Client: The target is the ATP-dependent Clp protease adapter protein ClpS from Paracoccaceae: MTAHWTMAADTPEDEGDFGVALDSRPKTKRPPLYKVLILNDDYTPMEFVIMVLERFFGLTHQESFELMLTVHKKGLAVVGVYSREIAETKVAQVLDMAQRHEHPLQCTMEKE

The starting antibody Fv, numbered sequentially along each chain, is: VH: QVQLVQSGAEVKKPGSSVKVSCKASGYTFTRYAIHWVRQAPGQGLEWMGIIYAFGGNAYYNQRFKGRVTITADESTSTAYMELSSLRSEDTAVYYCARLGSGYIPLAYWGQGTLVTVSS VL: DIVMTQTPLSLSVTPGQPASISCRSSQSLLLSDDDTFLHWYLQKPGQSPQLLIYKASNRLSGVPDRFSGSGSGTDFTLKISRVEAEDVGVYYCMQGFNEPFTFGQGTKLEIK

Here is the predicted structure of the unmutated complex.
Amino acid sequence: MTAHWTMAADTPEDEGDFGVALDSRPKTKRPPLYKVLILNDDYTPMEFVIMVLERFFGLTHQESFELMLTVHKKGLAVVGVYSREIAETKVAQVLDMAQRHEHPLQCTMEKE
Amino acid sequence: QVQLVQSGAEVKKPGSSVKVSCKASGYTFTRYAIHWVRQAPGQGLEWMGIIYAFGGNAYYNQRFKGRVTITADESTSTAYMELSSLRSEDTAVYYCARLGSGYIPLAYWGQGTLVTVSS
Amino acid sequence: DIVMTQTPLSLSVTPGQPASISCRSSQSLLLSDDDTFLHWYLQKPGQSPQLLIYKASNRLSGVPDRFSGSGSGTDFTLKISRVEAEDVGVYYCMQGFNEPFTFGQGTKLEIK
């Protein structure tokens, strides 16, 4: 039902300088991951939100419909978790698409 | 000012196909999807599917999957619904429709296109 | 698919009298406390459907205030406080909660 946002196929494996060997040490911290969030508003058509989720976050149509309802119900939803650079790219893509289609849809990111 | 103007009535033979057009005006075409709904004579309304004008993604009621194709042409602000392998029970008025802003449902409707399927 | 059931299927009303139309869904249409994805349409003779009420109780701008909607979950009612001649036609409820979107069978309102 809810999309598996932490398992997006686009998550890079080459993120960060703090990647270390996994030999004898405890798992070291990887570079921080960032949640990408879509925010509800009263003007963006629900179908535009669905399209954004499908196109930029790789969700199926049904997953996107359900996540759109979650955004409406809760005021926002996490739509994916990525490295900083990828999350920044996703946010920019969503905001650019919304602007081109003259919708006030907001998208942001925060550290996980 | 939002207007959806559909193509004229059609008479078709069983086994053929029909393509109905829906020209949008009064808004930026790519901002909203176009839905298709049909109504057989003396019957209720049946949702057929939807297309996003930008990108051309279409989604269908499974009842029609395999026979219906919904497309859009941004350059002419026109959506199309094509129904193939026509049967007499496909005789209906076919409507295009668009949502209102936000979560307002189908608020703008075309005038309807009567498609008659007869031998 | 969500099945929408309207009662009555036909209604004959003296001008100036109230009318009430019921709609029942096969599953809950409630998204949140105030958000129920049930909508009402009127199709006047020879015309396209027109939206009257959205999300159970919100009257579309320009719709006369004699029309009101109520209900929650699975049971919904459209009321007309004083029926006028221009109110003749077929009334449909519709759910916008799950695809495929579905309509009730319609309630034909006539003046007697």

Consultant: Every structure and binding outcome here comes from prediction rather than measurement.

Client: Is the interaction likely to be reinforced by A to Y at heavy-chain position 33, where alanine rests against target E47?

Consultant: No, it is likely undermined severely. No reliable binding pose emerges, perhaps because tyrosine cannot fit where a methyl group sits.

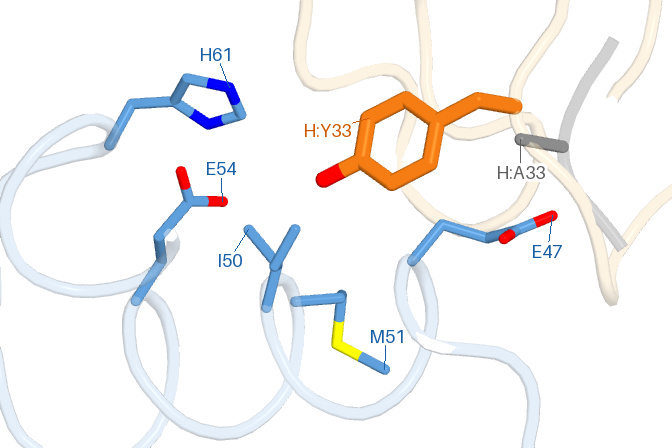
A to Y at heavy-chain position 33 near target E47 and M51, with the old side chain gray, the new orange and the target's residues blue. These views use one predicted model apiece and draw its polar contacts as dashes; only those that persist from model to model count as bonds in the text.

Client: Heavy-chain G55 grazes target R55. Is G to W there favourable or unfavourable?

Consultant: Strongly unfavourable, by prediction. The complex becomes uncertain; the loop may need glycine's flexibility or lack room for tryptophan.

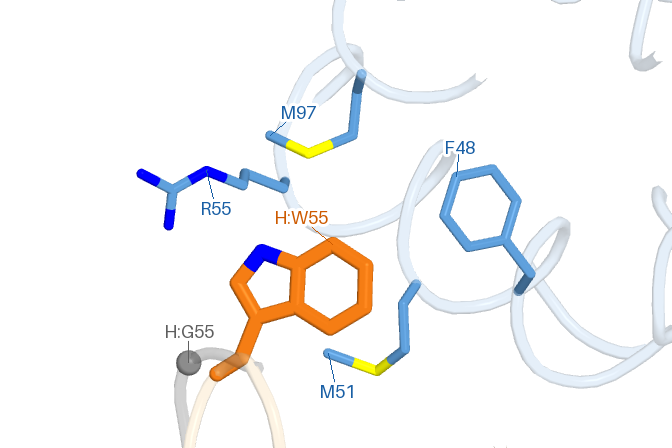
G to W at heavy-chain position 55, with target F48, M51, R55 and M97.

Client: Light-chain L31 lies against target L69, H72 and K73. After L to Q there, does the binder attach better?

Consultant: No, it is predicted to attach far less well, with no dependable pose. A polar amide probably substitutes poorly for leucine's hydrophobic packing.

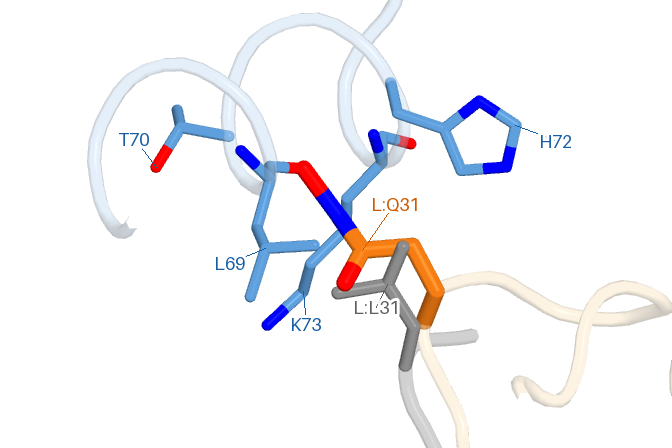
L to Q at light-chain position 31, with target L69, H72 and K73.

Client: Should we expect improvement from F to L at heavy-chain position 54, G to T at heavy-chain 102 and F to S at light-chain 37? F54 contacts target R55, M97 and H101; G102 hydrogen-bonds backbone to backbone with target Y43; F37 meets target L69 and H72.

Consultant: No, expect a steep decline. The binder cannot be placed reliably. Losing two aromatic rings or crowding the backbone bond could be responsible.

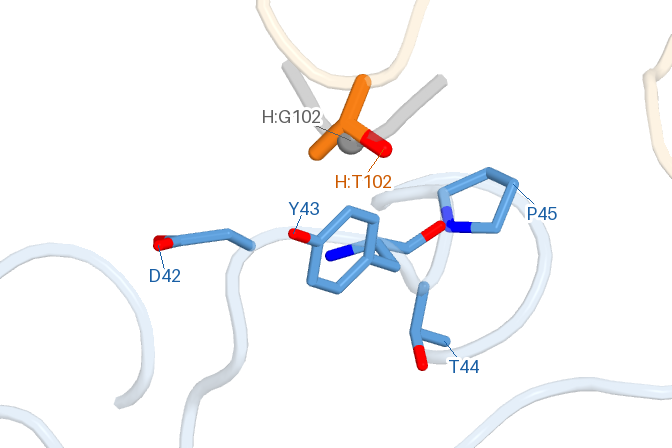
G to T at heavy-chain position 102, with target D42 through P45.

Client: Is the hold reduced by N to R at heavy-chain position 57, Y to L at heavy-chain 103 and G to S at light-chain 96? Y103 nestles against target M46, M68 and H72, while N57 skims target E54 and G96 target F65.

Consultant: Yes, the predicted hold is reduced, and the pose is unresolved. Losing tyrosine's broad ring is a plausible cause, though this trial does not isolate it.

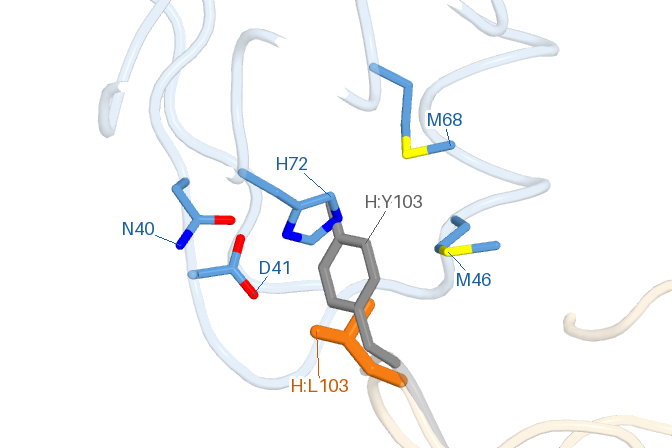
Y to L at heavy-chain position 103, with target M46, M68 and H72.

Client: Is binding reinforced by N to R at heavy-chain position 57, L to V at light-chain 29 and S to D at light-chain 32? N57 brushes target E54, S32 brushes target K73, and L29 makes no lasting contact.

Consultant: No, it is likely undermined badly, leaving no trustworthy pose. The light-chain replacements might disturb their loop, which already carries several aspartates.

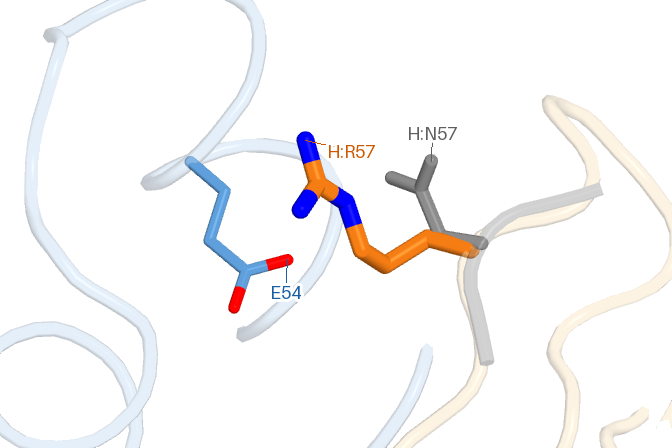
N to R at heavy-chain position 57, overlaid on the earlier design's pose beside target E54.

Client: Is G to W at heavy-chain position 102, with K to N at light-chain 55, favourable? G102 bonds to target Y43's backbone, and K55 just reaches target H72.

Consultant: It is computed to be very unfavourable, without a settled complex. Tryptophan may keep the two backbones apart, although the lysine replacement could contribute.

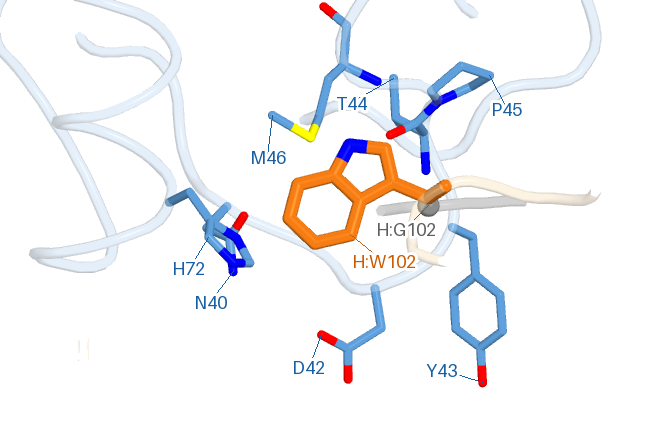
G to W at heavy-chain position 102, with target Y43, M46 and H72.

Client: Does the binder attach better after R to Y at heavy-chain position 31, L to W at light-chain 31 and F to V at light-chain 101? The arginine hydrogen-bonds to target H101, E102 and H103; the leucine contacts target L69, H72 and K73; the phenylalanine meets target F65.

Consultant: No, modelled attachment is much poorer, and the pose is unreliable. Three contact sites change together, so none can be singled out.

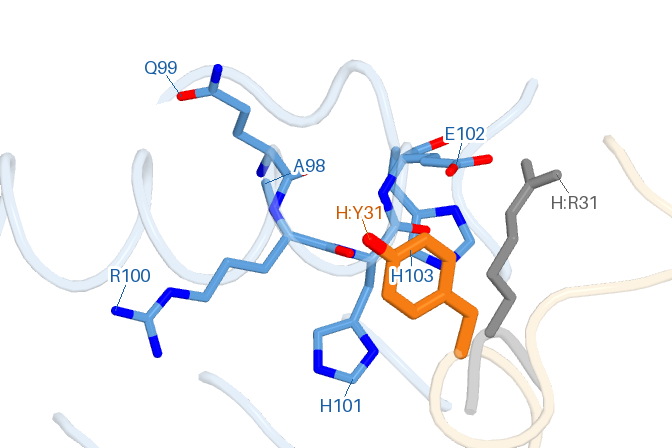
R to Y at heavy-chain position 31, overlaid on the earlier design's pose near target H101, E102 and H103.

Client: Should we expect improvement from N to R at heavy-chain position 57, S to G at heavy-chain 101 and G to T at light-chain 96? Their contacts are faint: N57 with target E54, S101 with target D42 and Y43, G96 with target F65.

Consultant: Yes, improvement is expected, and this becomes the best design so far. R57 forms a salt bridge with target E54, while G101 grazes target Y43 and T96 target M46 and F65. Charge pairing may help, but the same arginine appears in two losing trials, so it guarantees nothing.

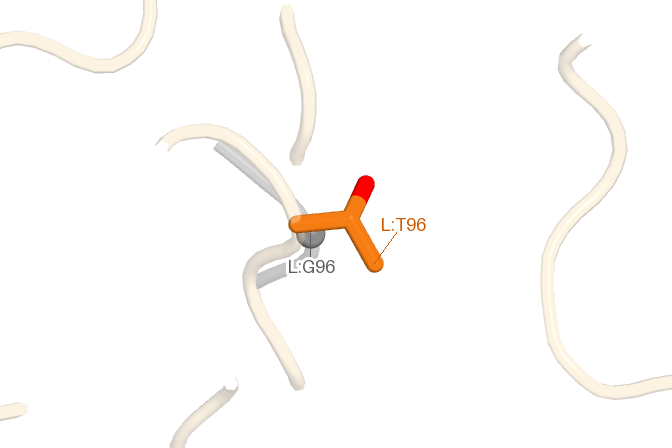
G to T at light-chain position 96, with no target residue close enough to draw.

Client: On that design, does L to V at heavy-chain position 99, with F to L at light-chain 97, reduce the hold? L99 presses on target M46 and E47; F97 skims target F65 and L69.

Consultant: No, the predicted hold becomes firmer, and both are kept. V99 retains target E47, L97 settles against target L69, and heavy-chain Y103 gains hydrogen bonds to target N40 and H72, though it leaves M68. The smaller side chains may let neighbouring residues seat better.

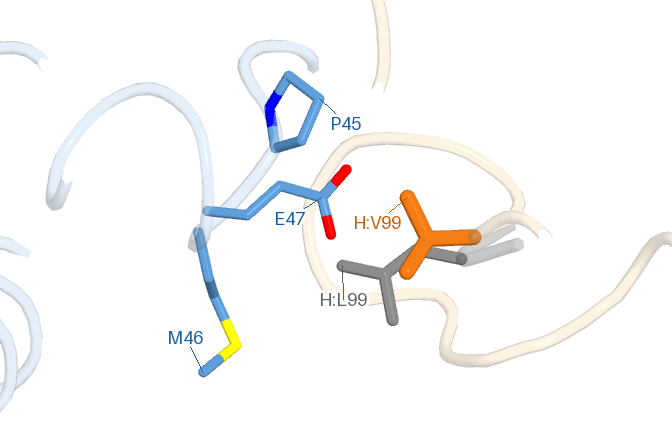
L to V at heavy-chain position 99, with target P45, M46 and E47.

Client: Heavy-chain F54 now contacts target M97 and H101. Does F to I there reinforce the interaction?

Consultant: No, it is likely left as is, so phenylalanine stays. Isoleucine additionally reaches target F48 and M51, and heavy-chain R31 gains a salt bridge to target E102. Lost hydrogen bonds to target H101 and H72 may offset those gains.

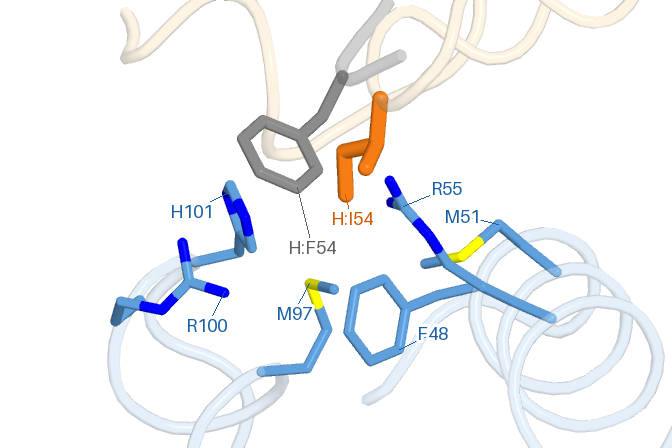
F to I at heavy-chain position 54, with target F48, M51, M97 and H101.

Client: Heavy-chain G100 has no consistent target contact. Is G to K there favourable or unfavourable?

Consultant: Favourable in the prediction, and it joins the best design so far. Lysine makes no consistent contact either, so the contacts do not explain the gain.

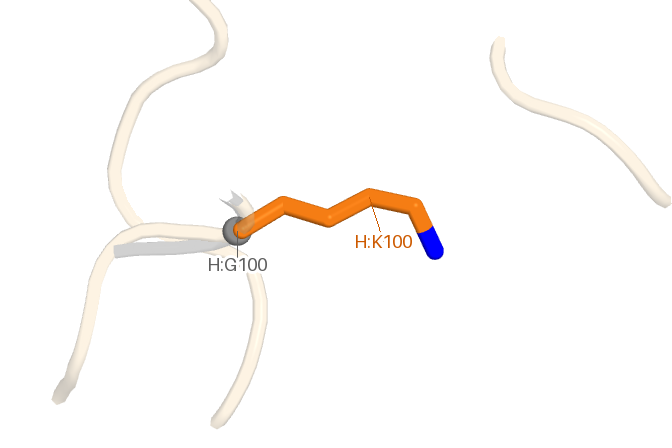
G to K at heavy-chain position 100, with no target residue near enough to show.

Client: Does the binder attach better after heavy-chain R to Y at position 31, H to T at 35 and V to H at 99? R31 bonds to target H101 through H103, H35 grazes target E47, and V99 grazes target P45 and E47.

Consultant: No, it is predicted to attach far less well. Y31 bonds to target R100's backbone instead of those of H101 and E102, T35 loses contact, and H99 leans on target E47. The pose shifts and heavy-chain Y52 loses target M51, suggesting the combination unseats the interface.

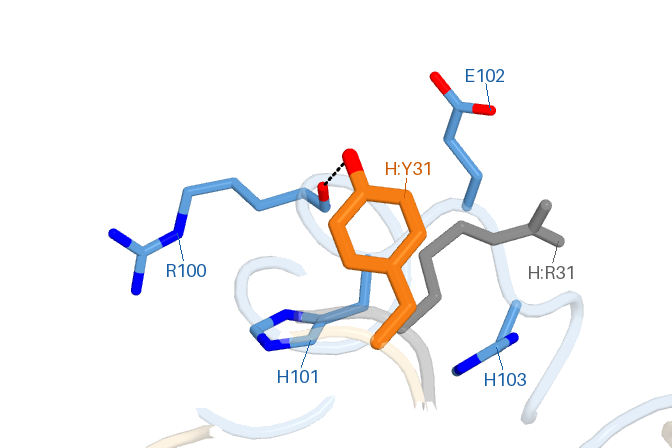
R to Y at heavy-chain position 31, with target R100 through H103.

Client: Should we expect improvement from G to S at both heavy-chain positions 101 and 102, plus L to F at light-chain 97? G101 brushes target Y43 and P45, G102 bonds to the backbones of target Y43 and M46, and L97 contacts target L69.

Consultant: No, expect a large decline. S102 trades those bonds for one to target T44's backbone and lies against target D42 and Y43, while S101 and F97 make only glancing contacts. Lost backbone pairing and looser packing may both matter.

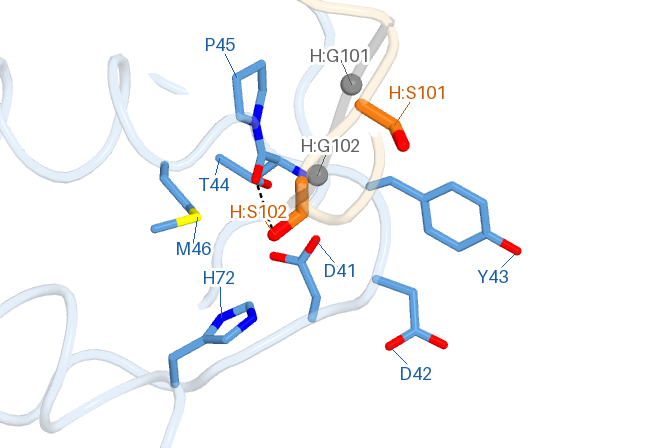
G to S at heavy-chain positions 101 and 102, with target D41 through M46.

Client: Does T to L at heavy-chain position 30, with N to M at light-chain 98, reduce the hold? T30's backbone bonds to target H101, and N98 skims target F65.

Consultant: No, the predicted hold is essentially unaffected, and neither is kept. Both contacts persist, probably because neither depends much on the side chain.

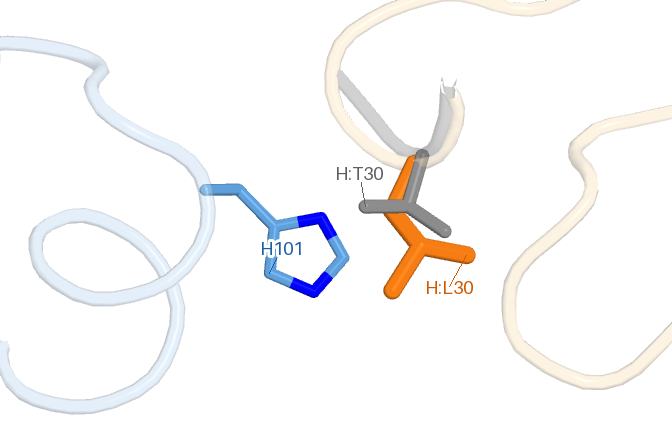
T to L at heavy-chain position 30, with target H101.

Client: Is the interaction reinforced by V to Y at heavy-chain position 99, where valine lightly touches target P45 and E47?

Consultant: No, it is likely undermined greatly. Tyrosine presses on target E47, but heavy-chain A33 loses its backbone bond to that residue and light-chain L97 loses target L69. The ring may wedge the surfaces apart.

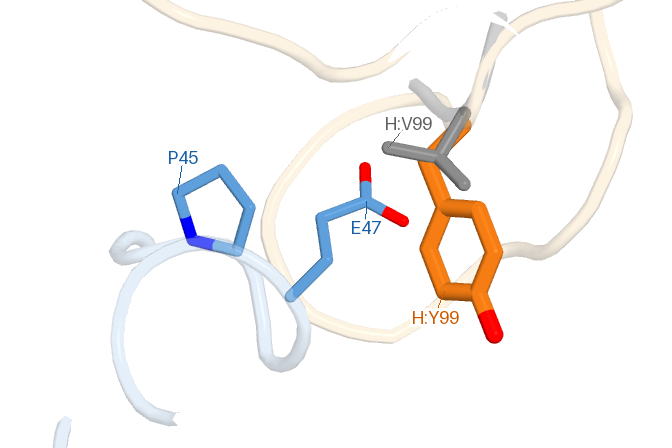
V to Y at heavy-chain position 99, with target P45 and E47.

Client: Which design is best overall?

Consultant: The one carrying heavy-chain R57, V99, K100 and G101 with light-chain T96 and L97, predicted to bind far better than the start: VH: QVQLVQSGAEVKKPGSSVKVSCKASGYTFTRYAIHWVRQAPGQGLEWMGIIYAFGGRAYYNQRFKGRVTITADESTSTAYMELSSLRSEDTAVYYCARVKGGYIPLAYWGQGTLVTVSS VL: DIVMTQTPLSLSVTPGQPASISCRSSQSLLLSDDDTFLHWYLQKPGQSPQLLIYKASNRLSGVPDRFSGSGSGTDFTLKISRVEAEDVGVYYCMQTLNEPFTFGQGTKLEIK

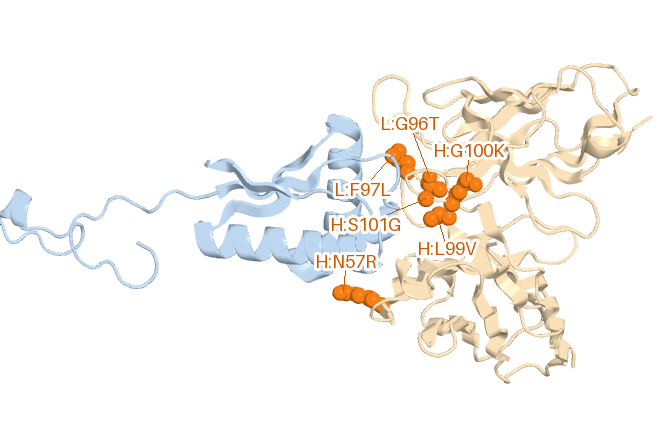
The final complex, with the target pale blue, the binder pale orange and side chains that differ from the start as orange spheres.

Client: What does this target want from a binder?

Consultant: The predictions favour small residues at heavy-chain 33 and 99, facing target E47, and hydrophobic leucine at light-chain 31 against target L69 and H72. Heavy-chain 54 accepts phenylalanine or isoleucine beside target M97, and lysine is preferred to glycine at heavy-chain 100 for reasons unclear.

Combined replacements give less certain support to heavy-chain G102 for backbone pairing, R31 for hydrogen bonds to the target's backbone, Y103 for ring packing and hydrogen bonding, and R57 opposite target E54. They also suggest keeping light-chain F37, L97 and F101 as hydrophobic cover for target F65 and L69. The clearest things to avoid, by prediction, are bulky aromatics at heavy-chain 33, 55 and 99 and polar glutamine at light-chain 31.